# Nanobody against cytidine deaminase: mutations in CDR2 and CDR3

The target is cytidine deaminase from Halobacteriales.

Target sequence, numbered from 1: MDVQPPPSDAELLTDPGQRLVEHAREATETAFDPEHFDGAHMVGAAVRTTDGDVFTGVSQPAGVGRASVCAEPSALSAARIAGADGFAASAAVRHPLPDEDREFEVVSACGVCRELLCDYDESCAVIFPTTDGPRKAPVESLLPTRHW

Starting nanobody, also numbered straight through from 1: DVQLVESGGGLVNPGGSLRLSCAASGRTLSTYTVGWFRQAPGKEREFVVAIDPFGLTLDAVSLEGRFTISRDNAKNTVYLQINSLRPEDTAVYYCASFLTGGGYLSPRPERYDYWGQGTLVTVSS

Computed backbone of the complex, before any changes:
């Protein structure tokens, strides 16, 4: 099975995108707990609203895997509580685990987070990794054949 | 309620450095996002930099990293370090805050609930 290419409208990051990645990294760097579940809050997320506000969140592990929560939903919820009307961009970064010799890595939003972002703002740019470095595209471009 | 008092302004030569202070009373700043704004004569108020309770920062890209914010919760004070001062940095500098608990940074002046009186920085030409 061939790997699907990135959306045709994917773009390289500009300075605001790089800063948003840094905010996502800082969120998990701040909250990471190596003792809880051997690495709780391993993913940090940052969302920038169309008004320029930045909100961060971290992932929540659970003993029952279905109860685990991605990083983006908490940032989105805080933004909505603050009155945000639209979302300009989202980024997520993975913290290395205690037994890893790895760097922080940009990661893609999962399908659940893509759906949530799209429900609020189809044009929100989602940052994701590529072999040539992080790129961004509107979240709707990452949900092909969406009809709901 | 939080009361904020800026200090440290004055006349400086181009290329110099200056550290502004924002001291708070009434409540601790430990759960507040604190931002620095500036306003040159005849211009609109401009975002400079902000710091949240966790130490996360947001800075204006146009200022090229010459402005560094820090907080000292024990002294209930936030600082703005301004390096490589230029004549265009001449402005009244304001600190401002809003209660957040962390994870929320804003460049928008209308988000901030409490404002200081401002301190004037003049960079000679």
């Amino acid at each position: 099975m061939d790997v699907q290419p990135p959306p045709s409208d994917a773009e390289l990051l500009t300075d605001p995108g790089q800063r948003l990645v840094e905010h996502a990294r800082e969120a998990t760097e701040t909250a990471f707990d190596p003792e809880h579940f051997d690495g709780a809050h391993m993913v940090g997320a940052a969302v920038r609203t169309t008004d320029g506000d930045v909100f961060t969140g971290v992932s929540q592990p659970a003993g029952v895997g279905r109860a685990s929560v991605c990083a983006e939903p908490s940032a989105l919820s805080a933004a909505r509580i603050a009155g945000a009307d639209g979302f300009a961009a989202s980024a997520a970064v993975r913290h290395p685990l205690p037994d890893e010799d790895r760097e922080f890595e940009v990661v893609s939003a999962c399908g659940v987070c893509r759906e949530l972002l799209c429900d609020y703002d189809e044009s929100c740019a989602v940052i994701f990794p590529t072999t040539d470095g992080p790129r961004k595209a509107p979240v709707e471009s990452l949900l092909p054949t969406r009809h709901w | 309620d939080v009361q904020l008092v800026e200090s440290g302004g004055g006349l400086v030569n181009p290329g110099g450095s200056l550290r502004l202070s924002c001291a708070a009373s009434g409540r601790t700043l430990s759960t507040y996002t604190v931002g620095w704004f500036r306003q040159a004569p005849g211009k609109e108020r401009e975002f400079v930099v902000a710091i949240d309770p966790f130490g996360l920062t947001l800075d204006a890209v146009s200022l090229e990293g010459r402005f560094t914010i820090s907080r000292d919760n024990a002294k209930n004070t936030v600082y703005l370090q301004i390096n490589s001062l230029r004549p265009e940095d001449t402005a009244v500098y304001y600190c401002a805050s809003f209660l957040t608990g962390g994870g929320y940074l804003s460049p928008r002046p209308e988000r901030y609930d409490y404002w200081g009186q401002g301190t004037l920085v003049t960079v000679s030409s």

Nobody measured binding here; the structures and the effects of the mutations all come from a structure prediction model.

## Trial 1: L105N and R108G

With both mutations in CDR3, the modelled interface deteriorated badly, and the parent sequence stayed as it was. In the parent, the backbone of binder Leu105 hydrogen-bonded with the backbone of target Val54, while binder Arg108 lay against target Asp51 and formed a salt bridge with target Asp53. The model could no longer place either new residue with confidence. Losing a positive charge beside two aspartates probably hurt, though the pair doesn't show how much L105N added.

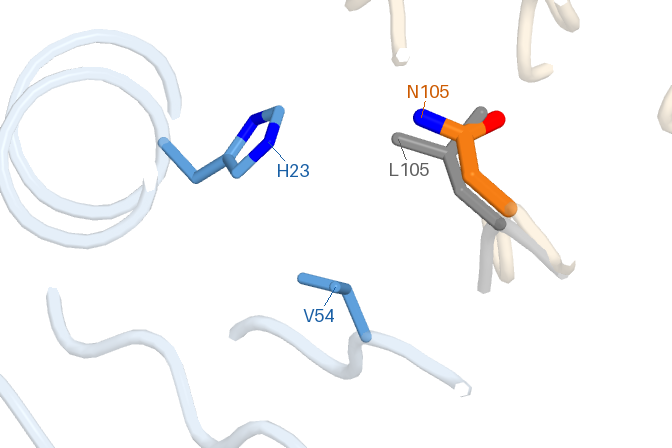
Close-up of L105N laid onto the earlier design's pose, with the old side chain in gray, the new one in orange and target residues His23 and Val54 in blue. In every panel, a dashed line is a polar contact in that particular model; the description keeps to bonds found in a majority of the models.

## Trial 2: L56T and L58D

These two CDR2 mutations left the modelled interface essentially unchanged, so neither was carried forward. Leu56 had packed against target Glu26; Thr56 kept that contact and also reached target His23. Leu58 had made only marginal contact with target Arg19 and Gly52, whereas Asp58 hydrogen-bonded to His23 and packed against it. An acidic group next to a histidine is reasonable chemistry, and it may have offset the loss of two greasy side chains.

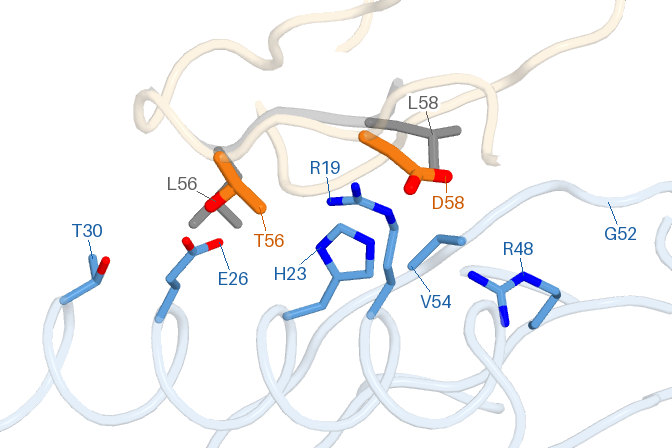
Close-up of L56T and L58D, with target residues Arg19, His23, Glu26, Thr30, Arg48, Gly52 and Val54.

## Trial 3: F54Y and L56Y

The modelled interface deteriorated sharply with two tyrosines in CDR2, and the parent sequence was kept. Before the change, binder Phe54 packed against target Thr30 and binder Leu56 against target Glu26. Afterwards the model gave no dependable position for either tyrosine. Tyr56 is much bulkier than leucine and may not have fitted beside the helix, but F54Y was changed at the same time and could share the blame.

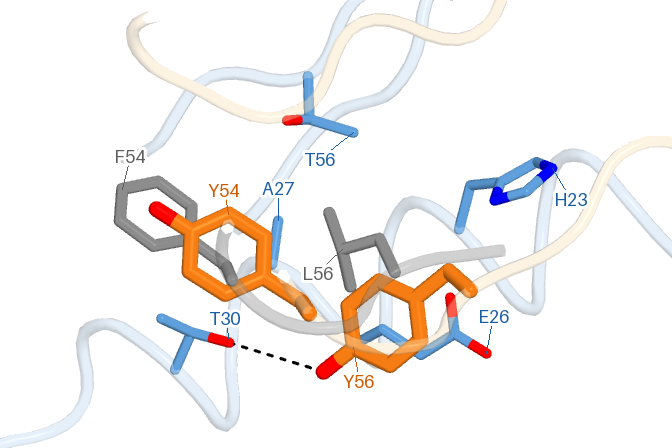
Close-up of F54Y and L56Y, with target residues His23, Glu26, Ala27, Thr30 and Thr56.

## Trial 4: Y104R and P107R

Putting two arginines into CDR3 made the modelled interface much worse, and both were dropped. Tyr104 had been a busy residue, hydrogen-bonding to target Asp53 and packing against Asp53, Phe55 and Ala82. Pro107 had packed against target Gly52. Neither arginine was placed reliably. Arginine's charge could in principle suit Asp53, but it lacks the aromatic ring that had covered Phe55 and Ala82, which is a likely part of the problem.

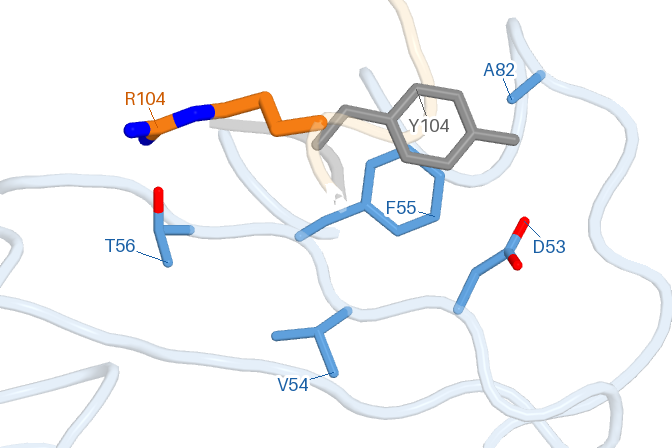
Close-up of Y104R laid onto the earlier design's pose, with target residues Asp53, Val54, Phe55, Thr56 and Ala82.

## Trial 5: L105I and R108L

This pair also caused a large deterioration in the modelled interface, leaving the parent sequence in place. L105I is a mild change, swapping one greasy side chain for another of the same size at the residue whose backbone pairs with target Val54. R108L is more drastic: it removes the charge that had bridged to target Asp53 and puts a greasy side chain near Asp51 as well. That mismatch is the more plausible cause, although the model placed neither new residue confidently and the two were not tested apart.

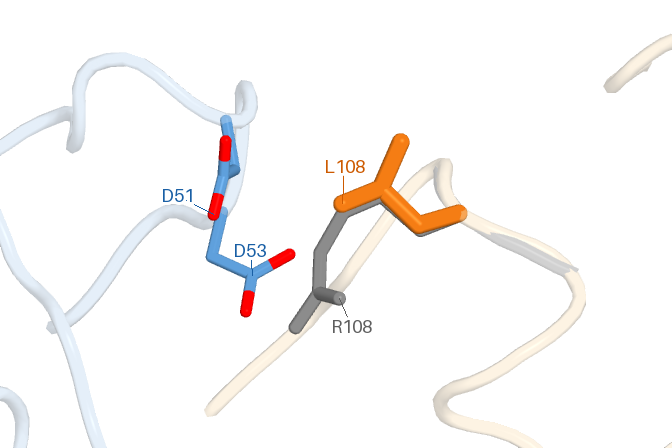
Close-up of R108L laid onto the earlier design's pose, with target residues Asp51 and Asp53.

## Trial 6: F54L and T57F

The modelled interface improved, and both CDR2 mutations were carried into the parent sequence. Leu54 gave up Phe54's packing on target Thr30 and made only slight contact with target Thr56. At position 57, the threonine's backbone had hydrogen-bonded to target Arg19; Phe57 packed against Arg19 instead, and its backbone hydrogen-bonded to target His23. Nearby, binder Leu58 now packed on target Val54 and binder Val61 on target Asp15. The larger side chain at 57 probably covered more of the target, but the gain belongs to the pair.

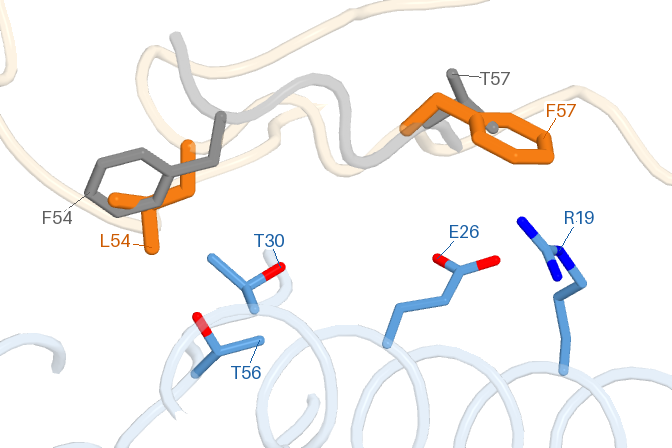
Close-up of F54L and T57F, with target residues Arg19, Glu26, Thr30 and Thr56.

## Trial 7: G103T and R108K

The modelled interface deteriorated heavily, so the parent sequence didn't change. In CDR3, the backbone of Gly103 had paired with the backbone of target Thr56, and Arg108 had bridged to target Asp53. Both replacements lost a confident placement. Lysine keeps the positive charge, so charge loss can't be the explanation this time. Thr103 adds a side chain where there was none, which may have crowded the strand, but a specific need for arginine at 108 is also possible.

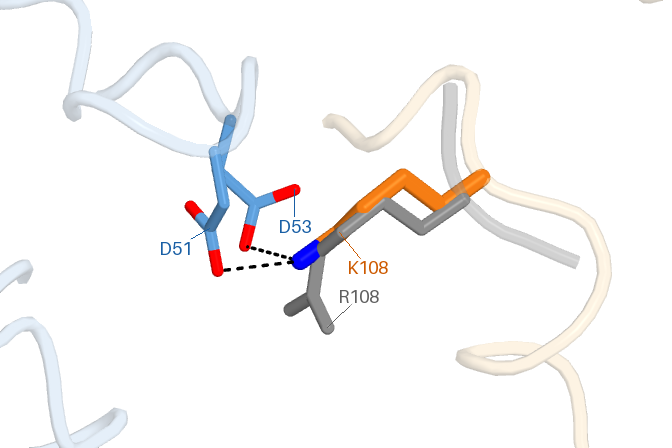
Close-up of R108K, with target residues Asp51 and Asp53.

## Trial 8: F57R and P107Q

Here too the modelled interface became far worse, and neither mutation was kept. Phe57 had packed on target Arg19 while its backbone hydrogen-bonded to His23; Pro107 had packed on target Gly52. The model was not confident about where Arg57 or Gln107 sat. An arginine facing Arg19 sets two positive charges against each other, a likely contributor, with the effect of P107Q left unresolved.

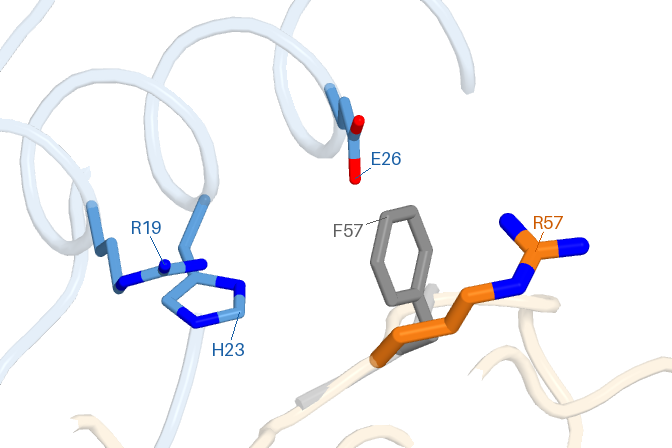
Close-up of F57R, with target residues Arg19, His23 and Glu26.

## Trial 9: F57T and L58V

The modelled interface deteriorated, though less severely than in the previous trial, and the parent sequence stood. Thr57 kept the backbone hydrogen bond to target His23 but lost the packing on Arg19. Leu58 had packed against His23 and Val54; the shorter Val58 only grazed Arg19 and His23. Binder Val61 also lost its contact with target Asp15. Two smaller side chains simply seem to have covered less of the target.

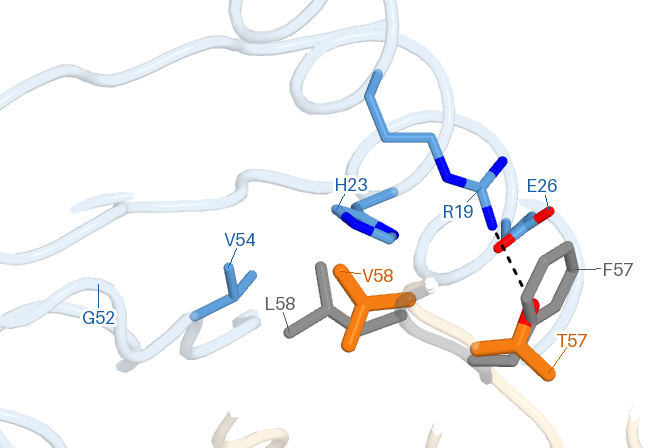
Close-up of F57T and L58V, with target residues Arg19, His23, Glu26, Gly52 and Val54.

## Trial 10: L56Y and L58Y

Two tyrosines in CDR2 again produced a marked deterioration in the modelled interface, and the leucines stayed. In the parent, Leu56 packed against target Glu26 and Thr56, and Leu58 against His23 and Val54. Neither tyrosine had a trustworthy position in the prediction. Their extra bulk is the simplest explanation, and this was the second failed pair to contain L56Y.

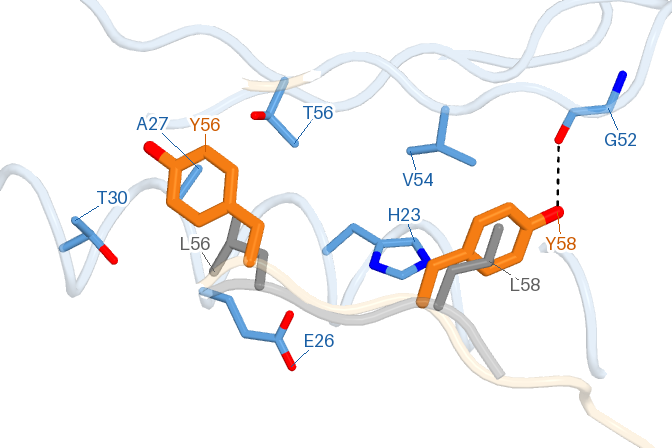
Close-up of L56Y and L58Y, with target residues His23, Glu26, Ala27, Thr30, Gly52, Val54 and Thr56.

## Trial 11: L56G and L105V

The modelled interface improved, and both mutations joined the parent sequence. Gly56 lost leucine's packing on target Glu26 and Thr56, but its backbone hydrogen-bonded to Glu26. In CDR3, Val105 kept the backbone pairing with target Val54 and added packing on His23 and Val54. Leu54 now packed on target Ala27, while Leu58 lost Val54 and Val61 lost Asp15. Removing the side chain at 56 may have let the loop sit closer, but the trial can't separate that from the effect of Val105.

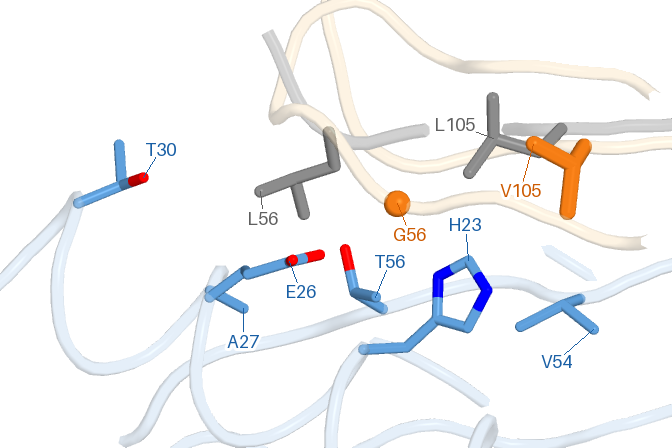
Close-up of L56G and L105V, with target residues His23, Glu26, Ala27, Thr30, Val54 and Thr56.

## Trial 12: F57T and P107V

The modelled interface held about level, so the parent sequence kept Phe57 and Pro107. Thr57 again lost the packing on target Arg19 while keeping the backbone hydrogen bond to His23. Val107 still packed on target Gly52, and its backbone gained a hydrogen bond to Asp53, something proline can't donate. Leu58 regained Val54 as Leu54 lost Ala27. Those gains and losses may have roughly cancelled.

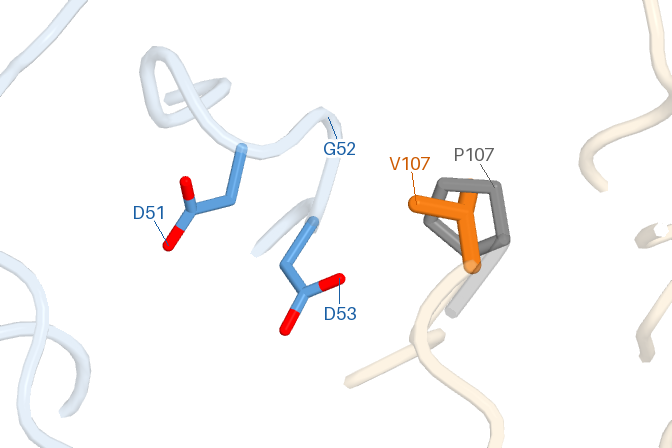
Close-up of P107V, with target residues Asp51, Gly52 and Asp53.

## Trial 13: P53I and Y104W

This combination improved the modelled interface and was carried forward. Position 53, in CDR2, had no steady target contact before or after. Trp104 repeated the contacts of Tyr104: a hydrogen bond to target Asp53 and packing on Asp53, Phe55 and Ala82. The listed contacts therefore don't explain the gain. Tryptophan's larger aromatic surface is one possible source, but P53I can't be ruled out.

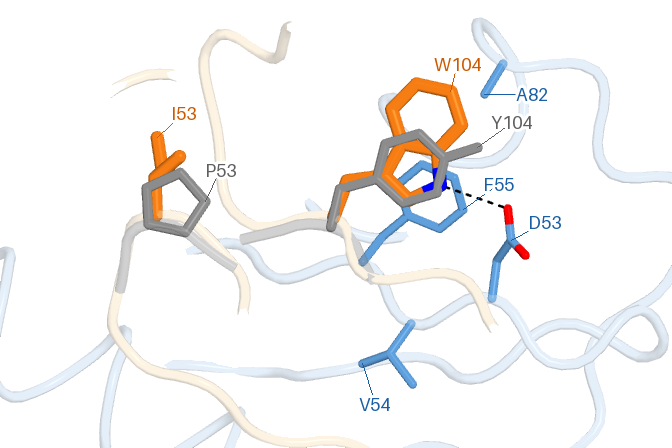
Close-up of P53I and Y104W, with target residues Asp53, Val54, Phe55 and Ala82.

## Trial 14: G101S and R111K

The modelled interface was practically unaffected, and neither CDR3 mutation was adopted. Residue 101 had no steady target contact as glycine or as serine. Arg111 had none either, and Lys111 only brushed target Ala82. Binder Arg108 picked up a salt bridge with target Asp51, without a clear overall benefit. Small changes away from the main contacts would be expected to matter little.

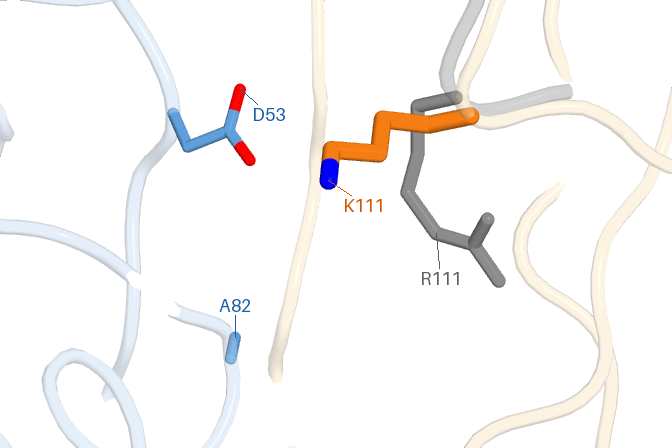
Close-up of R111K, with target residues Asp53 and Ala82.

## Trial 15: F57L and D59N

The modelled interface deteriorated greatly, and the parent sequence was retained. Leu57 kept the backbone hydrogen bond to target His23 but not the packing on Arg19. Asn59 replaced Asp59's salt bridge with Arg19 by a hydrogen bond. Both mutations thus weakened the hold on the same arginine, and the lost negative charge at 59 is a likely major factor.

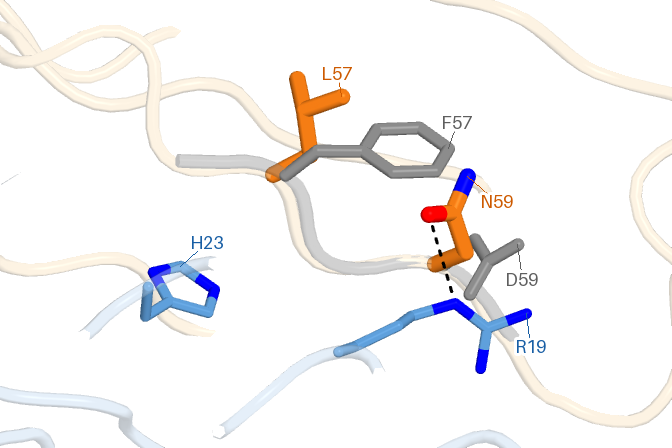
Close-up of F57L and D59N, with target residues Arg19 and His23.

## The resulting design

The best design was the parent sequence left by P53I and Y104W. Relative to the start it carries P53I, F54L, L56G, T57F, Y104W and L105V. Its modelled interface is far better than the starting one, though the model is only moderately confident in it.

Final nanobody sequence: DVQLVESGGGLVNPGGSLRLSCAASGRTLSTYTVGWFRQAPGKEREFVVAIDILGGFLDAVSLEGRFTISRDNAKNTVYLQINSLRPEDTAVYYCASFLTGGGWVSPRPERYDYWGQGTLVTVSS

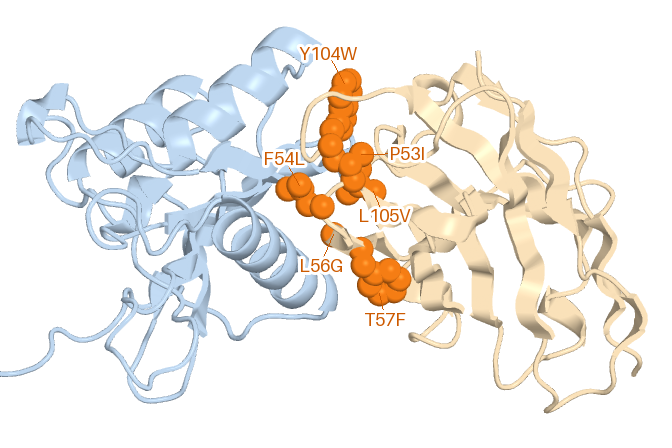
The whole final complex, with the target in pale blue, the binder in pale orange and the side chains that differ from the start as orange spheres.

## What this target wants from a binder

The predictions favor a CDR3 that runs along target residues 51 to 56. Positions 103 and 105 pair with that stretch through their backbones. Glycine is the safe choice at 103, since threonine appeared only in a failed pair. A compact greasy residue suits 105, with valine in the best design. Position 104 favors a large aromatic that can also hydrogen-bond to Asp53, and tryptophan was in the better pair. Arginine is favored at 108, facing Asp51 and Asp53; every replacement there came with a large loss, always alongside another mutation. Proline at 107 works, and valine looked tolerable.

In CDR2, the predictions favor a negative charge at 59 to meet Arg19. Phenylalanine at 57 packs on that same arginine, although threonine was tolerated in one pairing, so its advantage is uncertain. Position 56 seems to want something small, and leucine at 54 accompanied a gain.

The things to avoid are arginine at 57 near Arg19, tyrosine at 56, and the loss of positive charge at 108. Each of these was tested only in combination, so single mutations would be the natural next check.